# Nanobody design against a bacterial DUF3310 domain-containing protein

Target, a bacterial DUF3310 domain-containing protein: MGAVEDSVKHPGHYTSHPSGVEVIEITRHESFLRGNILKYVLRAPRKGNELEDLRKAQTYLAWEIERVERENA

Starting nanobody, numbered sequentially rather than by an antibody scheme: QVQLQESGGGLVQAGGSLRLSCTVSGRTLSDLNLGWFRQAAGKGREFVAAMDGEYGFTYHTDSVKGRFTISKDSAKNTMYLQMNSLKPEDTAVYYCAHLLPTGPGFTTSAVDNWGQGTQVTVSS

In silico complex, binder last:
Amino acid sequence: MGAVEDSVKHPGHYTSHPSGVEVIEITRHESFLRGNILKYVLRAPRKGNELEDLRKAQTYLAWEIERVERENA
Amino acid sequence: QVQLQESGGGLVQAGGSLRLSCTVSGRTLSDLNLGWFRQAAGKGREFVAAMDGEYGFTYHTDSVKGRFTISKDSAKNTMYLQMNSLKPEDTAVYYCAHLLPTGPGFTTSAVDNWGQGTQVTVSS
Repeated sequence: MGAVEDSVKHPGHYTSHPSGVEVIEITRHESFLRGNILKYVLRAPRKGNELEDLRKAQTYLAWEIERVERENA
Repeated sequence: QVQLQESGGGLVQAGGSLRLSCTVSGRTLSDLNLGWFRQAAGKGREFVAAMDGEYGFTYHTDSVKGRFTISKDSAKNTMYLQMNSLKPEDTAVYYCAHLLPTGPGFTTSAVDNWGQGTQVTVSS
């Protein structure tokens, strides 16, 4: 069971996506790693720390790749 | 500057339940990725579960999946760990942790700051 709270609302940076789709609508059913990868990739061009957000996504992707490798071993 | 304070530990019989709390101060919980680690006597700290404070994405290590549930209450700036079906091997000091995407995965190298820990003891 994922940890989702009814009262949590996060407007702002993810409501500015050109498609008009909120990031949470894409990510609400994702695991921790997949959710954070998507979060930081989609956030990067719309927040003031583009390189930092991409670096975070890169690291979470590396963790996810290692998890998939471990499960397939 | 983030400060983490655990509570809710104690002594419980095998099969019982406890809920741990981690109250965050100095930062808003929604800005953080947080997790729980535990340390049994004579062992290193091991990862238990993680949560994204903004969207609530979660991950649980295999040994606790299905028994432990991480959650949050953003209004109280607090993360929880609901522990059900407790076993003697769950006995440990449980630590709340601020997680950063550093190092090779869910290890102590991903931890920026720790709480002081709360003891959980499960008697057979």

All structures and binding effects described here were computed, and none was measured.

## Round 1: Glu54Arg + Tyr59Lys + Pro101Met

This combination was predicted to impair binding, and no reliable pose emerged. In CDR2, Glu54 had formed a salt bridge with target Lys39, and Tyr59 had rested on target Phe32. In CDR3, Pro101 had lain against target Lys56, Thr59 and Tyr60. Arginine facing a lysine could be repulsive, though any of the changes might have been responsible.

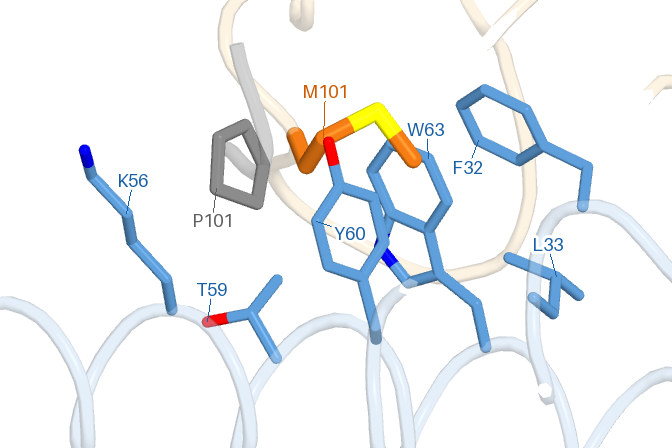
Pro101Met near target Lys56, Thr59 and Tyr60, with the old side chain gray, the new one orange and target residues blue. These views use one predicted model apiece and draw its polar contacts as dashes; the discussion ignores those that don't recur across predictions.

## Round 2: Tyr55Gly + Thr58Ser + Thr102Asp

Predicted affinity fell, and the binder's placement became uncertain. Its Tyr55 had covered target Tyr14, Val23, Ile24 and Lys39, which glycine cannot do. Losing that ring seems the likeliest cause, since binder Thr58 had bonded to target Phe32 through its backbone and binder Thr102 had only grazed the target.

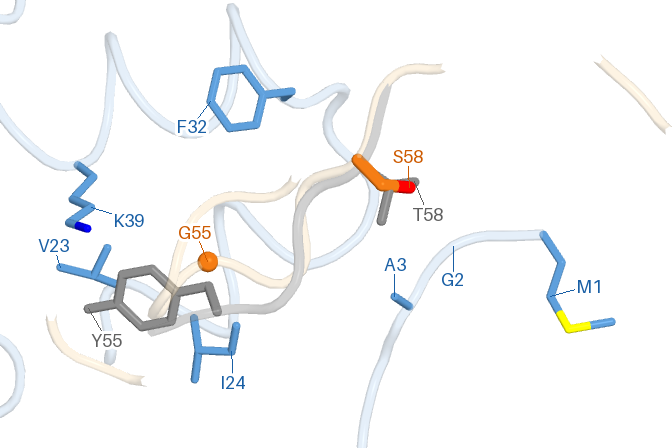
Tyr55Gly + Thr58Ser with target Val23, Ile24, Phe32 and Lys39.

## Round 3: Pro101Met + Thr102Met

The double methionine variant was expected to be a weaker binder and had no dependable pose. Replacing a rigid proline and a branched threonine may have loosened CDR3 beside target Thr59 and Tyr60.

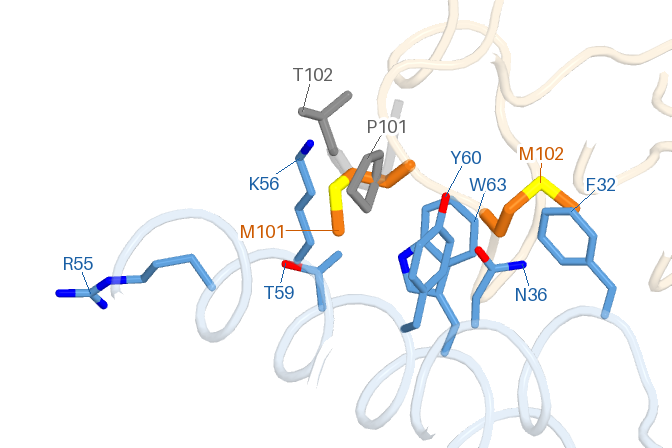
Pro101Met + Thr102Met beside target Lys56, Thr59, Tyr60 and Trp63.

## Round 4: Ser30Leu + Pro104Arg

Predicted binding stayed about level, so the starting design remained the current lead. Binder position 30 made no lasting contact either way. In CDR3, Pro104 had skimmed target Trp63 and Glu66, whereas arginine formed a salt bridge with Glu66. Such peripheral charge pairs often add little because water competes for both partners.

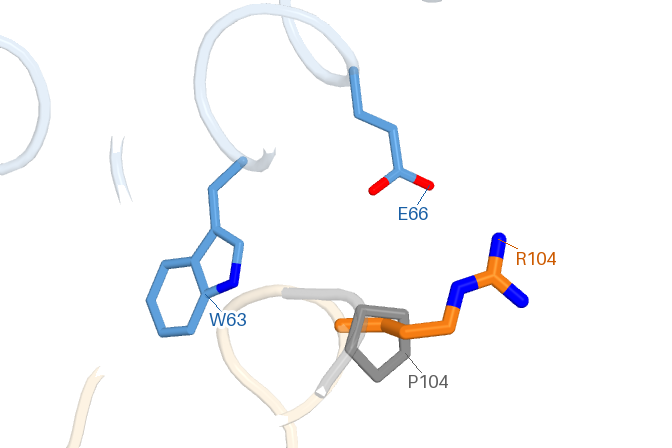
Pro104Arg with target Trp63 and Glu66.

## Round 5: Tyr59Ser

Tyr59Ser improved the modelled interface and became the current lead. The tyrosine had leaned on target Phe32, while serine made a hydrogen bond to that residue's backbone. A small side chain apparently suited this spot better.

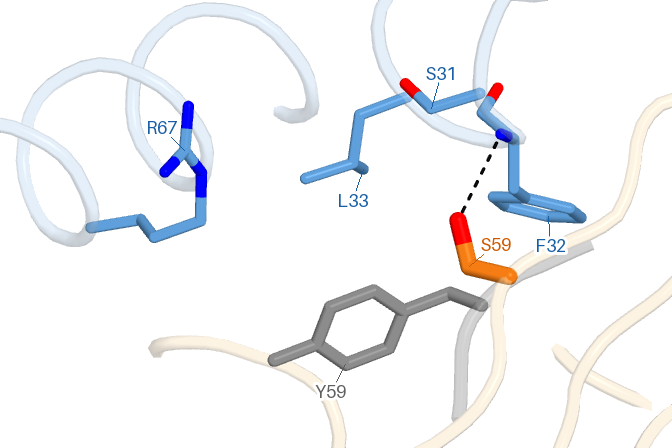
Tyr59Ser beside target Ser31, Phe32 and Leu33.

## Round 6: Asn33Gln + Pro101Gln + Gly103Ser

These changes were expected to hurt and were dropped. In CDR1, Asn33 had touched target Phe32 and hydrogen-bonded to target Tyr60. In CDR3, Pro101 had met that same tyrosine, and the Gly103 backbone had bonded to target Trp63. Without a trustworthy new pose, the contacts offered no explanation.

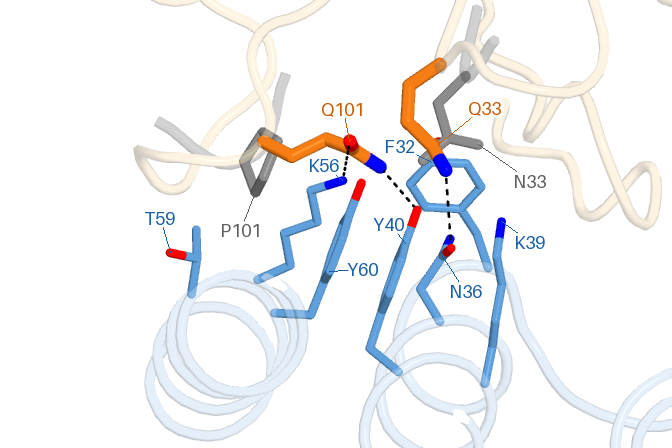
Asn33Gln + Pro101Gln with target Phe32, Asn36, Tyr40 and Tyr60.

## Round 7: Asn33Met + Asp52Trp + Phe57Trp

Predicted affinity fell sharply, leaving no credible pose. All three binder positions had contacted target Phe32, and Asp52 had also paired with target Lys39. Two tryptophans may have crowded this patch, while the set also removed the salt bridge and the side-chain hydrogen bond to target Tyr60.

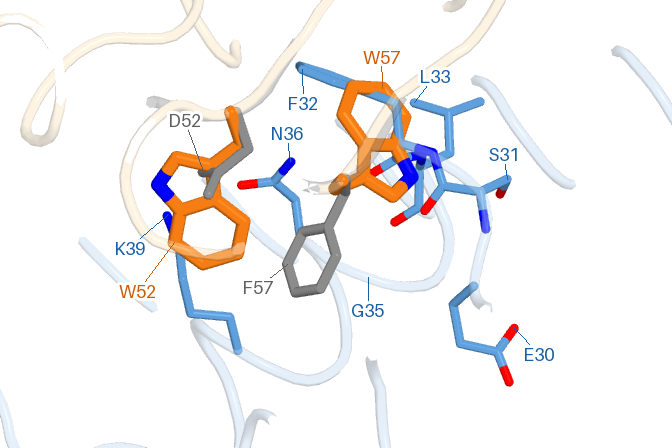
Asp52Trp + Phe57Trp near target Phe32, Gly35, Asn36 and Lys39.

## Round 8: Asn33Gly + Asp52Tyr + Thr102Asn

This set was predicted to impair binding severely, again without a settled pose. Glycine could not reach target Tyr60 as asparagine had, and tyrosine offered no charge to target Lys39. As in round 7, the binder gave up both polar links together, so their contributions could not be separated.

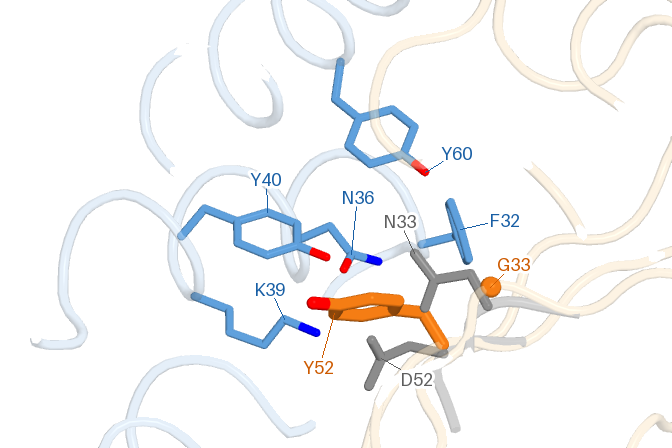
Asn33Gly + Asp52Tyr with target Phe32, Lys39 and Tyr60.

## Round 9: Asn33Glu + Gly53Leu + Tyr55Phe

Predicted affinity rose, and this variant took over as the current lead. Binder Glu33 kept the asparagine's contacts with target Phe32 and Tyr60, adding a salt bridge to target Lys39 and a hydrogen bond to target Tyr40. Binder Phe55 retained target Ile24 and Lys39 and also reached Val23, while Leu53 made no steady contact.

Elsewhere, binder Asp31 paired with target Arg43, and binder Ser59 traded its hydrogen bond for packing on target Phe32. Better charge matching plausibly contributed, but no change was tested alone.

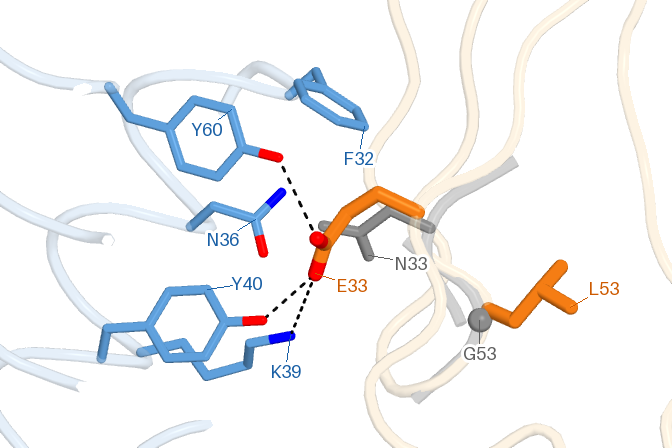
Asn33Glu + Gly53Leu with target Phe32, Lys39, Tyr40 and Tyr60.

## Round 10: Gly103Leu + Phe106Ile + Ala110Leu

The modelled interface deteriorated badly, and no convincing pose remained. All three CDR3 residues had met target Trp63, with Phe106 also lying against target Phe32 and Leu33. The leucines may have been too bulky, or isoleucine a poor substitute for a flat ring.

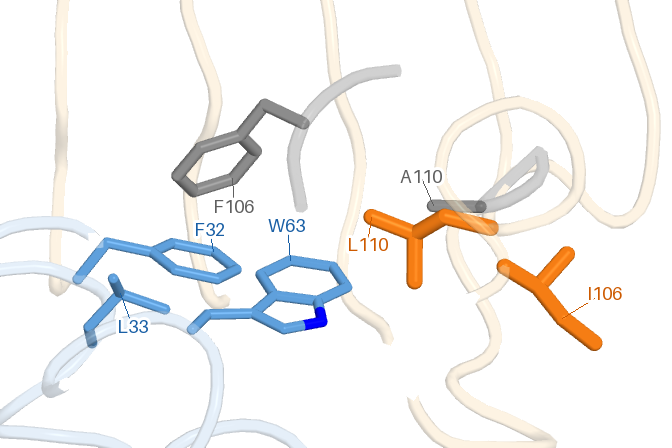
Phe106Ile + Ala110Leu near target Phe32, Leu33 and Trp63.

## Round 11: Gly105Gln

Gly105Gln was expected to hurt. The CDR3 glycine had only brushed target Trp63, whereas glutamine packed against it and made hydrogen bonds with Trp63 and target Glu66. However, binder Phe106 lost touch with target Leu33, suggesting that the new contacts cost the loop its hydrophobic fit.

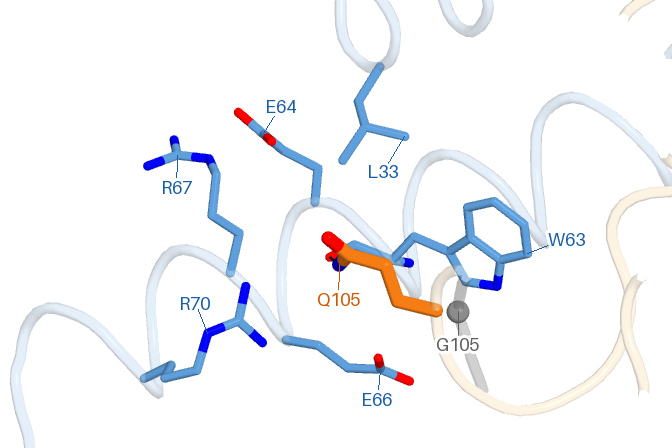
Gly105Gln with target Leu33, Trp63 and Glu66.

## Round 12: Asp52Phe + Pro101Val

This variant was expected to be a far weaker binder and could not be placed reliably. Binder Pro101 had packed around target Thr59 and Tyr60, and binder Asp52 had paired with target Lys39. Every aromatic tried at position 52 had now accompanied a large predicted loss, pointing to a need for the small acid, although other changes always came along.

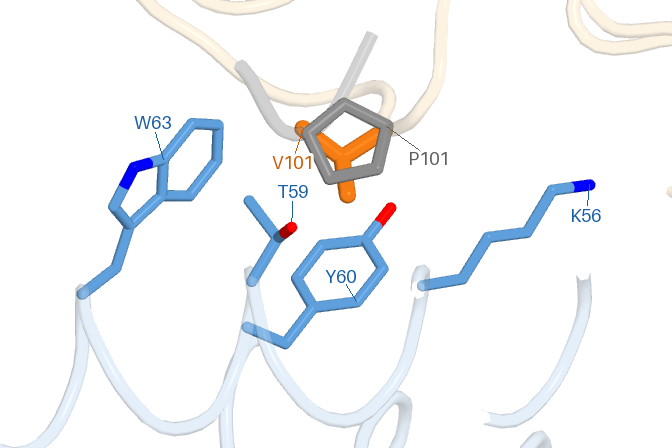
Pro101Val beside target Lys56, Thr59, Tyr60 and Trp63.

## Round 13: Phe106Asp

With Phe106Asp alone, predicted affinity fell steeply and the pose became unreliable. The ring had nestled against target Phe32, Leu33 and Trp63. Aspartate would remove that packing and put a charge among hydrophobic side chains, which probably explains the loss.

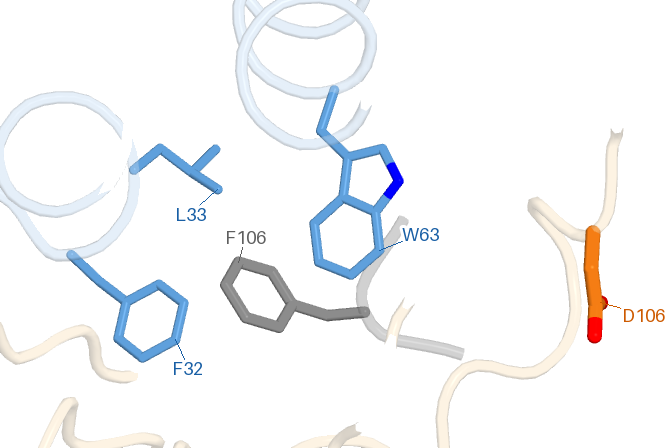
Phe106Asp with target Phe32, Leu33 and Trp63.

## Round 14: Glu33Gln + Pro101Gln

The pair was predicted to improve binding and became the current lead. Binder Gln33 stayed on target Phe32 but exchanged the glutamate's links to target Lys39, Tyr40 and Tyr60 for a hydrogen bond to Asn36. Binder Gln101 kept target Tyr60, released Lys56 and Thr59, and bonded to Tyr40.

The pose shifted, giving binder Phe55 backbone hydrogen bonds with target Thr27 and Arg28, while binder Glu54 lost its salt bridges. The gain may have come from this overall reseating.

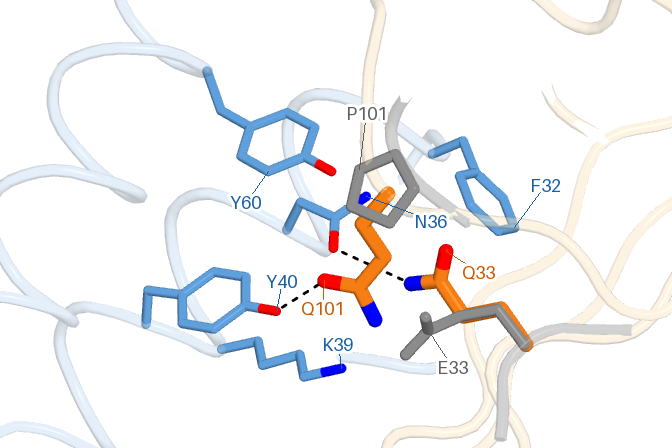
Glu33Gln + Pro101Gln with target Phe32, Asn36, Tyr40 and Tyr60.

## Round 15: Phe55Asp + Gly56Phe + Ser59Ile

These CDR2 changes were expected to hurt greatly and yielded no firm pose. Binder Phe55 had spread across target Thr15, Val23, Thr27, Lys39 and Arg43, a surface aspartate could hardly cover. Added bulk may also have interfered at position 56, beside target Ile24 and Arg28, or at 59, against target Phe32.

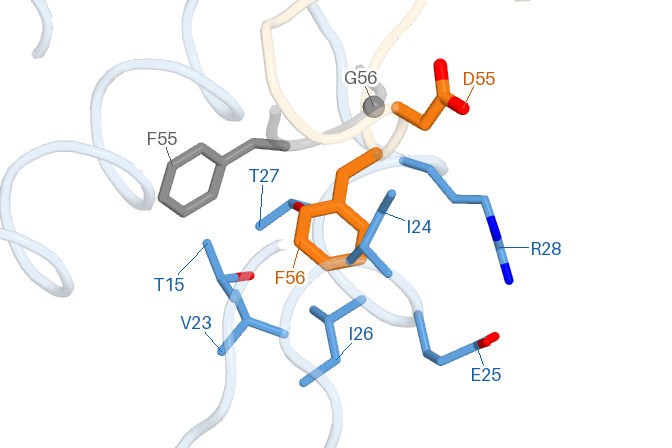
Phe55Asp + Gly56Phe near target Val23, Ile24, Thr27 and Arg28.

## Round 16: Phe55Tyr + Leu99Ile + Gly103Ser

The modelled interface improved, making this the current lead. The binder's restored Tyr55 held target Val23, Thr27 and Lys39 but let go of Thr15, Arg28 and Arg43. In CDR3, position 99 still made no steady contact and 103 still only grazed target Trp63. Binder Asp31 gained a salt bridge to target Lys39, which may have helped.

This design differed from the round 6 variant only by Leu53 and Ile99. Neither steadily touched the target, so they may have acted through loop shape.

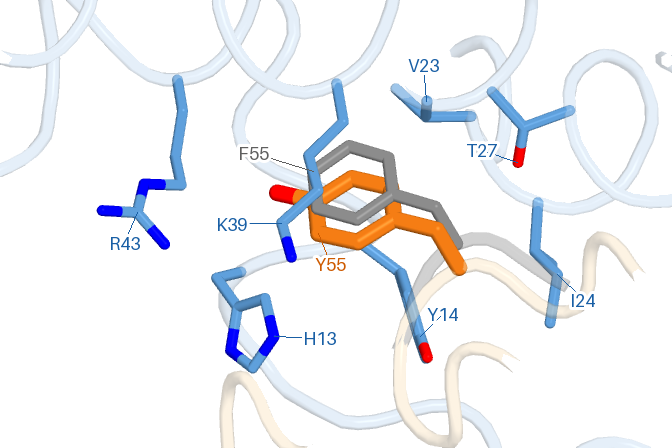
Phe55Tyr with target Val23, Thr27, Lys39 and Arg43.

## Round 17: Gly56Ile

Gly56Ile was predicted to impair binding heavily. The glycine had skirted target Ile24 and Arg28, and isoleucine packed on Ile24, so the contacts did not explain the loss. CDR2 may need a backbone shape here that only glycine adopts easily, which would also fit round 15.

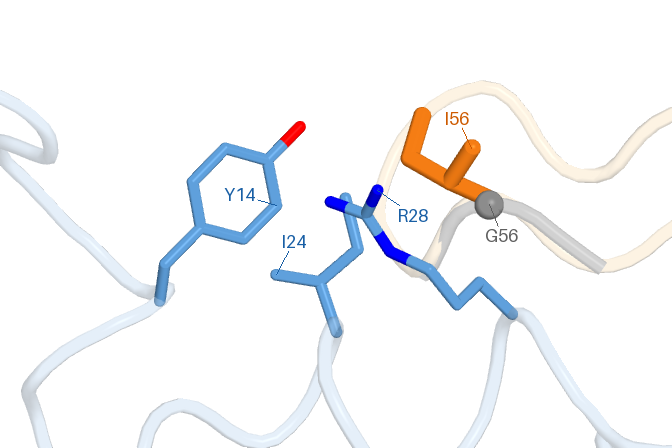
Gly56Ile with target Tyr14, Ile24 and Arg28.

## Round 18: Asp31Gln + Phe57Ile

Predicted affinity fell, and both changes were discarded. Binder Gln31 lost the aspartate's salt bridges to target Lys39 and Arg43. Binder Ile57 touched the same target residues as phenylalanine: Thr27, Phe32, Gly35, Asn36 and Lys39. Yet the pose moved, pulling binder Gln33 and Ala50 off target Phe32. Either the missing charge or the missing ring could have been responsible.

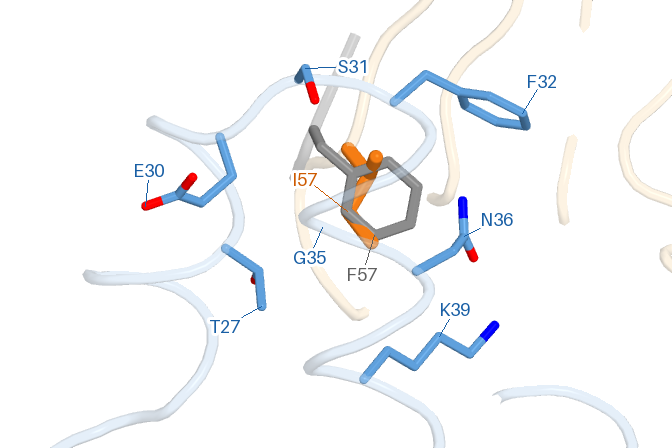
Phe57Ile with target Thr27, Phe32, Gly35, Asn36 and Lys39.

## The final design and what the target wants

The round 16 design was the best overall, with a confidently modelled interface and far stronger predicted binding than the start. It carried Asn33Gln + Gly53Leu + Tyr59Ser + Leu99Ile + Pro101Gln + Gly103Ser.

Final sequence: QVQLQESGGGLVQAGGSLRLSCTVSGRTLSDLQLGWFRQAAGKGREFVAAMDLEYGFTSHTDSVKGRFTISKDSAKNTMYLQMNSLKPEDTAVYYCAHILQTSPGFTTSAVDNWGQGTQVTVSS

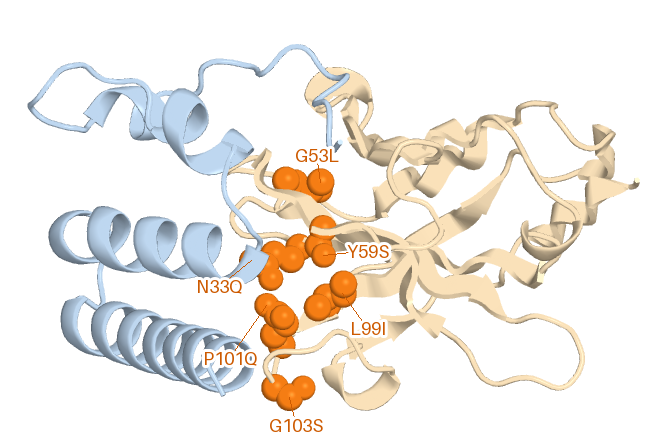
The final complex, with the target pale blue, the binder pale orange and side chains that differ from the start as orange spheres.

The predictions favored surrounding target Phe32, which ended up against binder Gln33, Ala50, Phe57, Ser59, Gln101 and Phe106. Single changes supported a small serine at binder position 59 and a hydrophobic ring at 106. Glutamines at 33 and 101 worked together, depending on the rest of the sequence.

They also favored aspartates at binder positions 31 and 52, facing the target's basic Lys39 and Arg43, and aromatics at 55 and 57, lying along the target surface around Thr27. That evidence came from grouped changes and was less certain.

The predictions argued against bulk at binder positions 52 and 56, a charge at 106, and removing the ring at 55. Glycine was preferred at both 56 and 105, where larger side chains made new contacts yet lowered predicted affinity.